Student: A tryptophan sits among acidic residues on a helix of this bacterial SMI1/KNR4 family protein, and an antibody Fv is modelled against it.

The target is: MRMNDLIQRVVRACPDRRNPDCASAAEVMRRLGVAPHCDMWMFYMAINGALPSVSGRLELLRIVGPGIPKIPDQAEYVWDRYELPANFLPLSSDEGEGMYLYDMSTEEVHDYCLARHDQFVTGQEQPRWERFHGFMMWYLGEASGT

The starting design is: VH: QVQLQESGPGLVKPSETLSLTCTVSGFSVSDDFWHWVRQAPGKGLEWLGVIDPDGETYYNTPFTSRLTISVDTSKNQFSLKLSSVTAADTAVYYCARLVGPDGSHWGQGTLVTVSS VL: EIVLTQSPDFQSVTPKEKVTITCRASQSIFPSLHWYQQKPDQSPKLLIKHAFFQASGIPSRFSGSGSGTDFTLTINSLEAEDAATYYCQQSNSYPYTFGQGTKLEIK

Here is the predicted structure of the unmutated complex.
């Protein structure tokens, strides 16, 4: 499934989760360093997060709008709280000292936990998802056939 | 407000163990990353290592065989031990929280001289 | 290990002028680069974190920028109290490393 097809399915299933202000989302992502037209960028241009997911998964953060935390707010917090390199963006809140981290430099996604922090910052921790698209397929309970 | 203060002997004999303690006030020592940094007289800053909230440590490469960083939660302290010291280990030693949700905090530094 | 090389090593500057200090990393570390100020007989003080964010209580004349391997600390309109040694530090990976320092003096 292509990223655009996934976005269209989510928009149809959850029209109340559409991004109400894509201009603001683009500006936020520009300030954070998210490359335009990558999968993560395309997703958050259309969808503002907080999607229903398979039970036991962390809630995704929003990119814009009222309410906290949003990705930029949470990013500054986790960079300082967990001493993380700032190319990593949190896609979720930090529950049980774990979170989903998007690597802006590689487009990979990690299933981070503090217990493996040394392995993460030394580059020994492998990403759980090679791309944002694969993470979203897993997060939404779509089969991992990609 | 978080405060850090180094304590320990200012003079250590060659081949012995340098031992310093950092007392943390205003924050739990078990809830953050704690660093040791040193500065030889007239020289730049050198990172020694870190202990994380789970008690795991990472040491700078030259010190992996000689350095131990540990936490004492009952006293709200973390400590540095550097074994087999030489004159090259003469420096000002700082304990630090390099970043944190409420900012960066450094001790005032303590000079340790390695001399007979 | 990531080597950070600062330039210049030393600079004598006139108050009110713009000052630029650079830090170059031996590999890509953006945005995990921080700037510290150290005055004689004092502990280092964090100025800029994560390439461009001012630490709490830092005057607006201090700013940071960078990309990939090349980073800049800028002091717009230098004040006499800014005479100090400045260090960059990377947190991209262990071991953390510091640049060799840049000493600023006032003419």
């Amino acid at each position: 499934m292509r990223m655009n097809d996934l976005i269209q399915r989510v928009v149809r299933a959850c029209p109340d989760r559409r991004n109400p202000d894509c201009a603001s989302a683009a500006e936020v992502m520009r300030r954070l360093g998210v490359a335009p037209h990558c999968d993560m960028w395309m997703f958050y241009m259309a969808i503002n997060g907080a999607l229903p997911s398979v039970s036991g998964r962390l809630e995704l953060l929003r990119i814009v709008g009222p309410g906290i935390p949003k990705i930029p707010d949470q990013a500054e917090y986790v960079w300082d709280r967990y001493e993380l390199p700032a190319n990593f963006l949190p896609l979720s809140s930090d529950e049980g000292e774990g979170m989903y981290l998007y690597d802006m430099s590689t487009e990979e996604v990690h299933d981070y936990c503090l217990a493996r922090h040394d392995q993460f910052v030394t580059g020994q921790e492998q990403p759980r998802w090679e791309r944002f698209h694969g993470f979203m397929m897993w997060y939404l309970g779509e089969a991992s056939g990609t | 407000q978080v405060q850090l203060q180094e304590s320990g002997p200012g003079l250590v004999k060659p081949s012995e163990t340098l031992s310093l303690t950092c007392t943390v006030s205003g924050f739990s020592v078990s809830d953050d990353f704690w660093h040791w940094v040193r500065q030889a007289p007239g020289k730049g800053l050198e990172w020694l290592g870190v202990i994380d909230p789970d008690g795991e440590t990472y040491y700078n490469t030259p010190f992996t065989s000689r350095l131990t960083i540990s936490v004492d939660t009952s006293k709200n302290q973390f400590s540095l031990k550097l074994s087999s010291v030489t004159a090259a280990d003469t420096a000002v030693y700082y304990c630090a929280r390099l970043v944190g949700p409420d900012g960066s905090h450094w001790g005032q530094g303590t000079l340790v001289t390695v001399s007979s | 290990e990531i080597v950070l090389t600062q330039s210049p090593d030393f600079q004598s500057v006139t108050p009110k002028e713009k000052v630029t200090i650079t830090c170059r990393a031996s590999q890509s570390i953006f945005p995990s680069l921080h700037w510290y100020q150290q005055k004689p007989d004092q502990s280092p003080k964090l100025l800029i974190k994560h390439a461009f964010f001012q630490a709490s209580g830092i005057p607006s004349r201090f700013s940071g920028s960078g990309s990939g391997t090349d980073f800049t600390l800028t002091i717009n309109s230098l004040e006499a109290e800014d005479a100090a040694t400045y260090y960059c530090q990377q947190s991209n990976s262990y071991p953390y490393t510091f640049g060799q320092g840049t000493k600023l003096e006032i003419k």

How do they meet?

Tutor: The light chain covers that tryptophan, target Trp79, along with nearby Glu76, Asp80 and Ala86. The heavy chain surrounds target Glu83 and reaches Leu114 and His117. Numbering runs sequentially along each chain, without an antibody scheme. Every structure and outcome here is a computed view of the interface, not a laboratory measurement. Each mutant is compared with the incumbent, the best design so far.

Student: What about heavy E56S + light P31W? The glutamate lies near the like charge of target Asp118, and the proline rests on target Ala86 and Asn87.

Tutor: It outperforms the start in silico and becomes the incumbent. Heavy Ser56 sits against target Asp118, while light Trp31 keeps target Ala86 and reaches Leu32 and Gly33. Added hydrophobic contact or reduced repulsion could be responsible, but this pair cannot separate them.

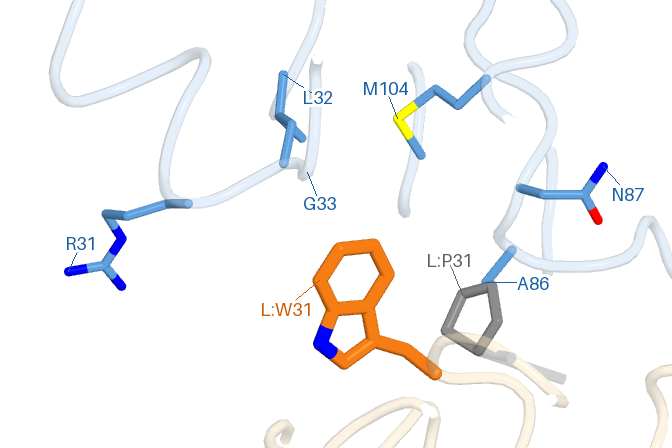
Light P31W is shown with the old side chain gray, the new one orange, and target residues including Leu32, Gly33 and Ala86 blue. Dashes in these pictures mark polar contacts in a single prediction; the text goes by what most predictions agree on, which may be fewer bonds.

Student: Light Ser91 only grazes target Pro85. What does light S91Y do?

Tutor: The predicted effect is strongly negative, and no reliable pose emerges. There may be too little room for a ring where the serine sits.

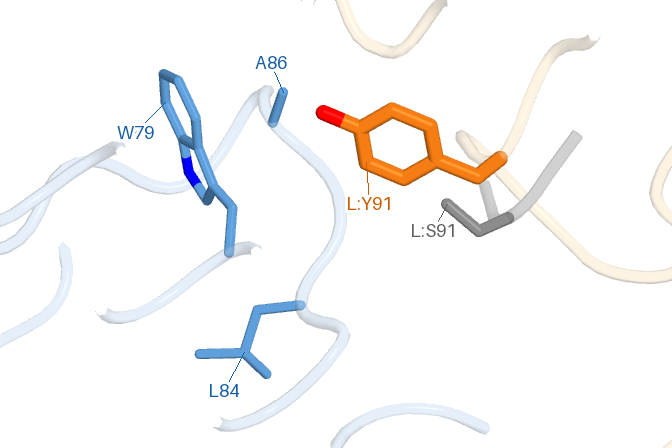
Light S91Y is shown with target Trp79, Leu84 and Ala86.

Student: And heavy D54T, where the aspartate brushes target Leu114 and Ala115?

Tutor: It is superior by the score and is carried forward. The threonine settles against target Ala115. An uncharged side chain with a methyl group probably suits this nonpolar patch better than a carboxylate, which prefers to stay in water.

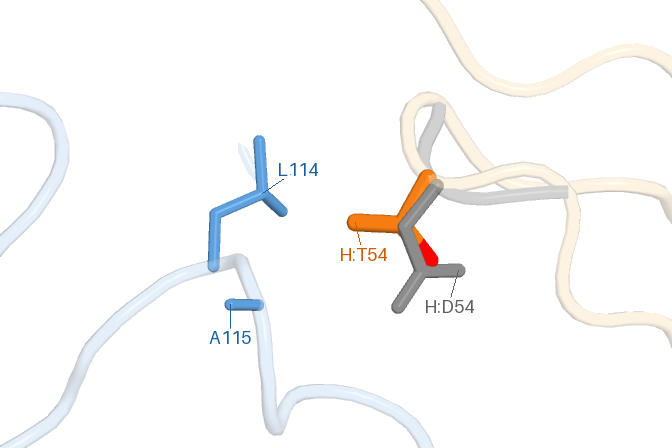
Heavy D54T appears beside target Leu114 and Ala115.

Student: Light Ser32 hydrogen-bonds to the backbone of target Ala86. How does light S32M fare?

Tutor: It underperforms badly in silico. Methionine touches target Trp79 and Ala86 but gives up the hydrogen bond, and heavy Val99 loses contact with target Asp80 and Glu83. Extra bulk seems a poor exchange for a well-placed hydroxyl.

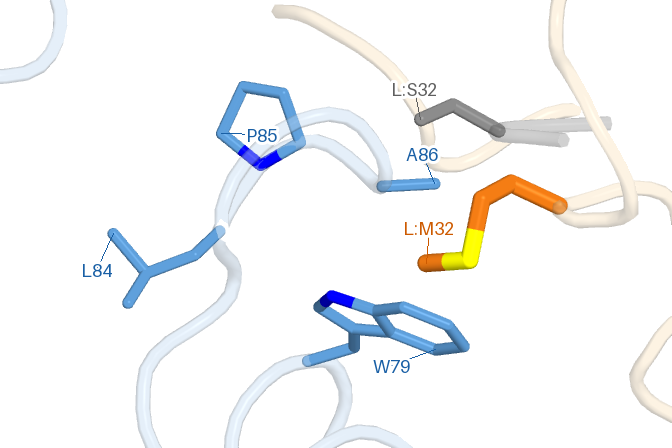
Light S32M is drawn with target Trp79, Pro85 and Ala86.

Student: Heavy F33Y adds a hydroxyl to a ring lying against target Tyr82, Glu83 and His117. What follows?

Tutor: The mutant is far inferior by the score and cannot be placed with confidence. The ring probably occupies a snug site, where a hydroxyl would clash or be buried without a partner.

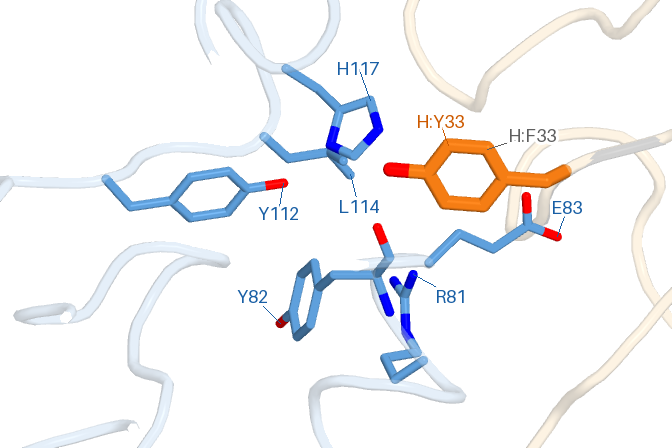
Heavy F33Y is laid onto the earlier design's pose, near target Tyr82, Glu83 and His117.

Student: What about light F30S? That phenylalanine leans on target Asn87 and Ser105.

Tutor: It is about level by the score, so the incumbent stays. Serine only skims target Ala86 and Asn87. The ring's contacts with these polar loop residues apparently contribute little, so a contact in a model need not be an important one.

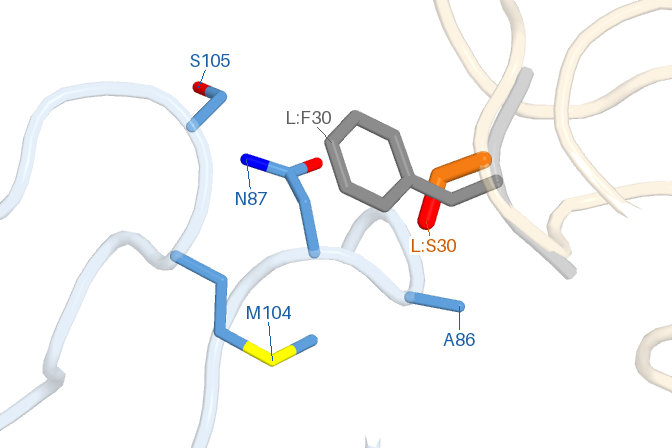
Light F30S is shown with target Ala86, Asn87, Met104 and Ser105.

Student: In heavy G100Y + light H50R, the glycine hardly meets target Asp80, while the histidine hydrogen-bonds to it and rests on target Trp79. How does that compare?

Tutor: The predicted effect is large and negative. The arginine forms salt bridges with target Glu76 and Asp80 and touches Trp79 and Ala86, while the tyrosine adds almost nothing. The pose shifts, and heavy Thr54, Ser56 and Val99 lose contacts. The salt bridges may come at the expense of the overall fit, though either mutation could cause the shift.

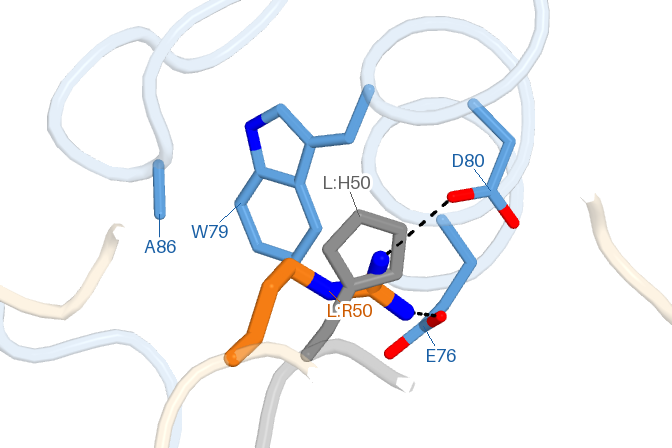
Light H50R appears with target Glu76, Trp79, Asp80 and Ala86.

Student: And light W31N + N92E? The tryptophan covers target Leu32, Gly33 and Ala86, and the asparagine just reaches target Pro85 and Asn87.

Tutor: It underperforms by a wide margin in silico, with no dependable pose. Losing hydrophobic cover could hurt, as could bringing another negative charge toward an acidic site.

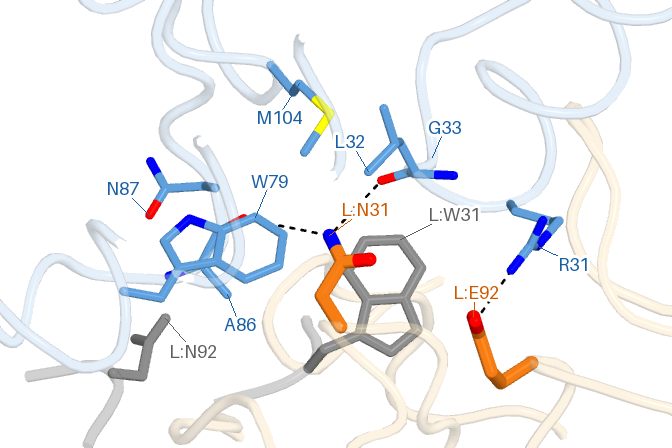
Light W31N + N92E is drawn with target residues including Leu32, Trp79, Ala86 and Asn87.

Student: What happens with heavy F33V + light H50I + light F53K? Heavy Phe33 meets target Tyr82, Glu83 and His117, light His50 meets target Trp79 and Asp80, and light Phe53 lies on target Glu76.

Tutor: It is much inferior by the score, and its placement is uncertain. Flat rings and the histidine's hydrogen bond disappear together, which plausibly explains the result without singling out any mutation.

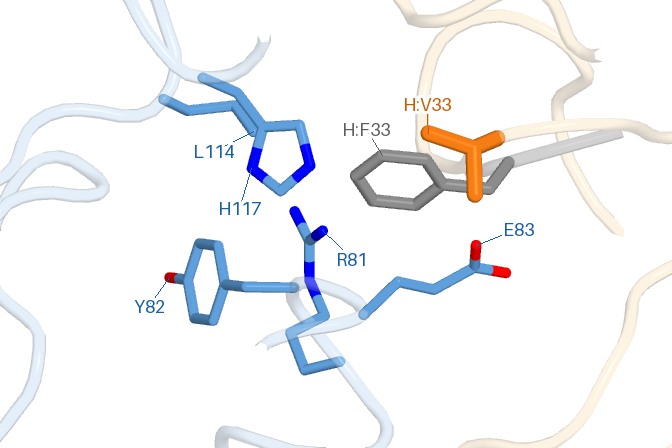
Heavy F33V is overlaid on the earlier design's pose, with target Tyr82, Glu83 and His117.

Student: How about heavy D32L + V99D? The aspartate grazes target Arg81, and the valine sits against target Asp80 and Glu83.

Tutor: The predicted effect is sharply negative, leaving no trustworthy pose. A carboxylate at heavy 99 would face those acidic residues, so repulsion is a likely cause, although the leucine may contribute.

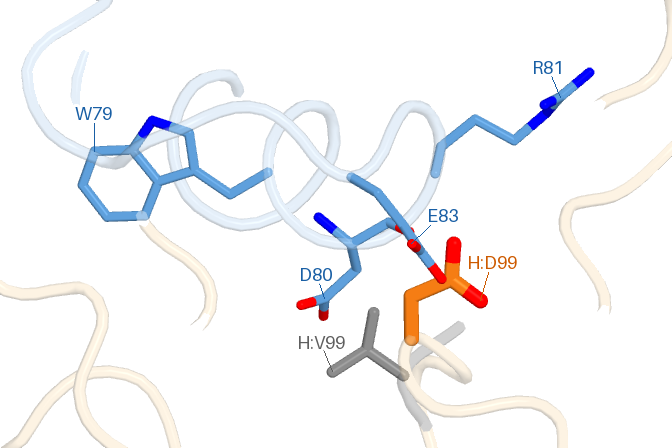
Heavy V99D is laid onto the earlier design's pose, beside target Asp80, Arg81 and Glu83.

Student: Consider heavy P53F + light K49Y + light Y94F. The proline touches target Leu114, the lysine forms salt bridges with target Glu76 and Asp80, and the tyrosine touches target Val121. What results?

Tutor: It greatly underperforms in silico, and no convincing complex is predicted. Tyrosine cannot replace the lysine's charge, and phenylalanine may crowd the proline's site, but their shares are unknown.

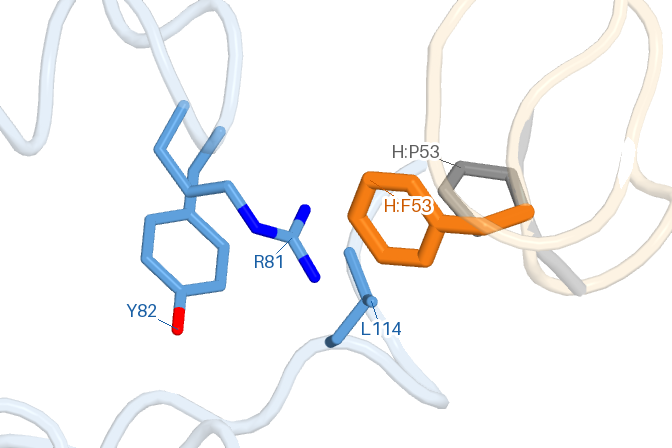
Heavy P53F is placed on the earlier design's pose, with target Arg81, Tyr82 and Leu114.

Student: And heavy P53Q + heavy Y58D + light Y96N? The proline rests on target Leu114, heavy Tyr58 rests on target Thr122, and light Tyr96 brushes target Glu83.

Tutor: This is far inferior by the score, with no settled pose to inspect. Exchanging rings for polar side chains probably removes packing surface, and the aspartate adds negative charge near target Asp118.

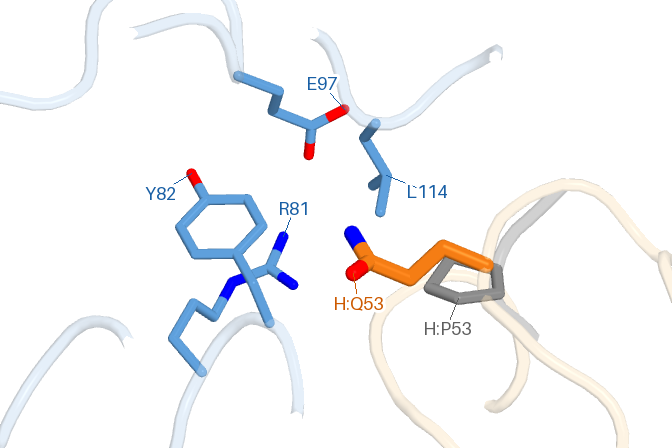
Heavy P53Q is overlaid on the earlier design's pose, with target Arg81, Tyr82, Glu97 and Leu114.

Student: Light H50G + Y96K changes the histidine on target Trp79 and Asp80, and the tyrosine at the edge of target Glu83. How does it do?

Tutor: The predicted effect is heavily negative, and the pose is unresolved. Glycine has no side chain to supply the histidine's packing or hydrogen bond. Lysine might seem suited to a glutamate, but nothing here shows that pair forming.

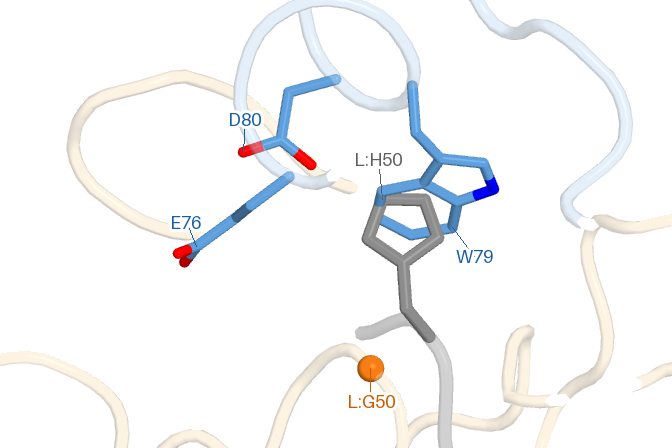
Light H50G is shown with target Glu76, Trp79 and Asp80.

Student: What of heavy D31G + heavy S56E + light W31L? The aspartate skims target Arg81, the serine contacts target Asp118, and the tryptophan covers target Leu32, Gly33 and Ala86.

Tutor: It outperforms the incumbent in silico, and all three mutations are kept. Light Leu31 lies against target Leu32 and Trp79, possibly a better hydrophobic fit, and light Phe30 gains target Ala86 and Met104. Heavy Gly31 stays marginal, while the restored heavy Glu56 touches target Asp118 despite their like charges. No single mutation can take the credit.

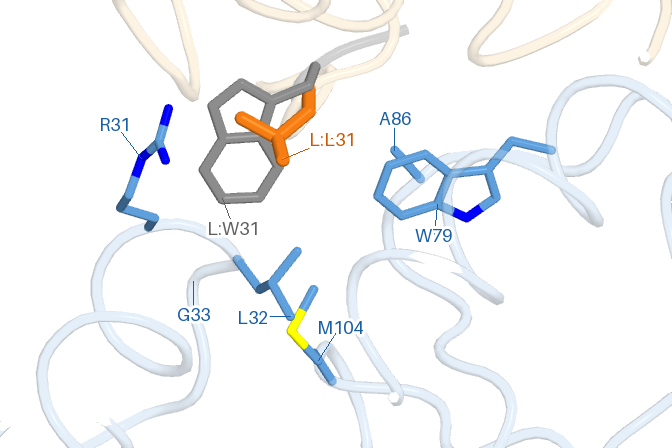
Light W31L appears with target residues including Leu32, Trp79 and Ala86.

Student: With heavy Glu56 against target Asp118 again, what does heavy E56S do alone?

Tutor: The predicted effect is roughly neutral, so the glutamate stays. Serine scarcely reaches target Asp118, and heavy Asp52 gains contact with target His117. The repulsion seems to cost little, which suggests that light P31W drove the earlier paired gain, though in a different background.

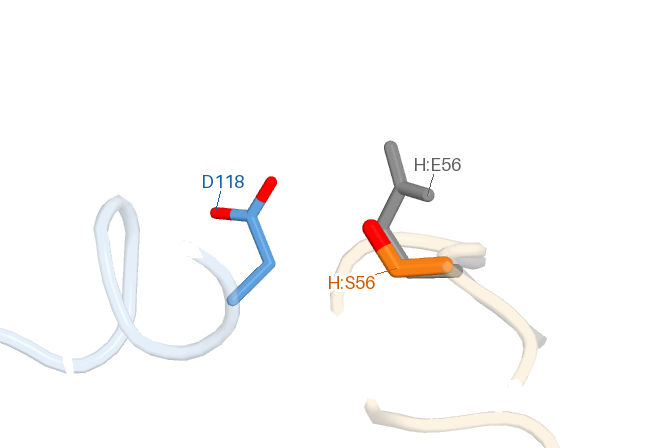
Heavy E56S is drawn beside target Asp118.

Student: And light L31N + N92L + Y96K? The leucine contacts target Leu32 and Trp79, the asparagine grazes target Pro85 and Asn87, and the tyrosine now hydrogen-bonds to target Glu83.

Tutor: It is inferior by the score, and by a lot. Light Asn31 only brushes target Arg31, Leu32 and Ala86, light Leu92 remains peripheral, and light Lys96 finds no stable partner. Losing both the hydrophobic contact and the hydrogen bond is the likely cost.

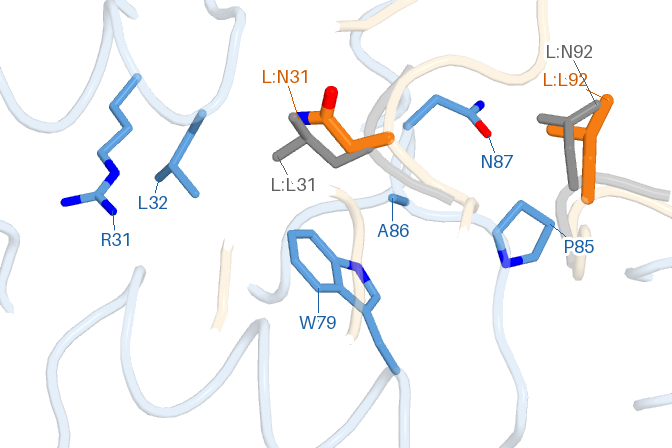
Light L31N + N92L is shown with target residues including Leu32, Trp79, Pro85 and Asn87.

Student: Which design is best overall?

Tutor: The incumbent carrying heavy D31G + heavy D54T + light P31L relative to the start. It is far superior to the start by the score, and its interface is predicted with confidence.

Its sequence is: VH: QVQLQESGPGLVKPSETLSLTCTVSGFSVSGDFWHWVRQAPGKGLEWLGVIDPTGETYYNTPFTSRLTISVDTSKNQFSLKLSSVTAADTAVYYCARLVGPDGSHWGQGTLVTVSS VL: EIVLTQSPDFQSVTPKEKVTITCRASQSIFLSLHWYQQKPDQSPKLLIKHAFFQASGIPSRFSGSGSGTDFTLTINSLEAEDAATYYCQQSNSYPYTFGQGTKLEIK

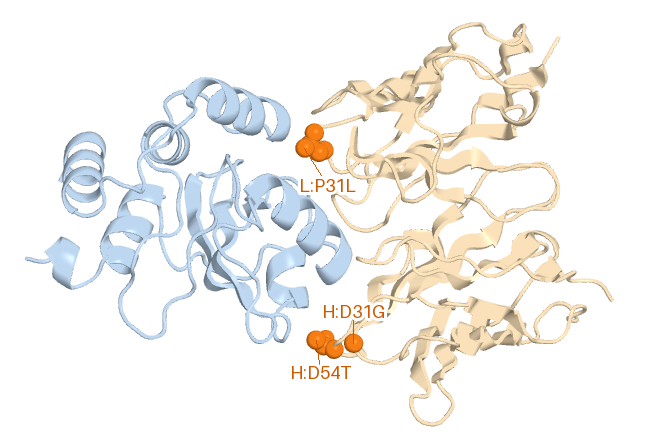
The whole final complex is shown with the target pale blue, the binder pale orange, and side chains that differ from the start as orange spheres.

Student: So what does this target want from a binder?

Tutor: The clearest preferences come from single mutations. The predictions favor phenylalanine at heavy 33 against target Tyr82, Glu83 and His117, a small hydrogen-bonding serine at light 32 for the backbone of target Ala86, a small residue at light 91, and threonine over aspartate at heavy 54.

With less certainty, because the mutations came in groups, they favor a hydrophobic residue at light 31 by target Leu32 and Trp79, lysine at light 49 for target Glu76 and Asp80, and histidine at light 50 for target Trp79 and Asp80. The same goes for heavy Pro53 on target Leu114, and for heavy Val99 and light Tyr96 at target Glu83. Heavy His35 also hydrogen-bonds to that glutamate, and heavy Pro101 rests on the helix before it, though neither is varied. Light 30 and heavy 56 both tolerate serine.

For predicted binding, avoid extra bulk at heavy 33, light 32 and light 91, and be wary of a small polar residue at light 31 or a new negative charge facing target Asp80 and Glu83.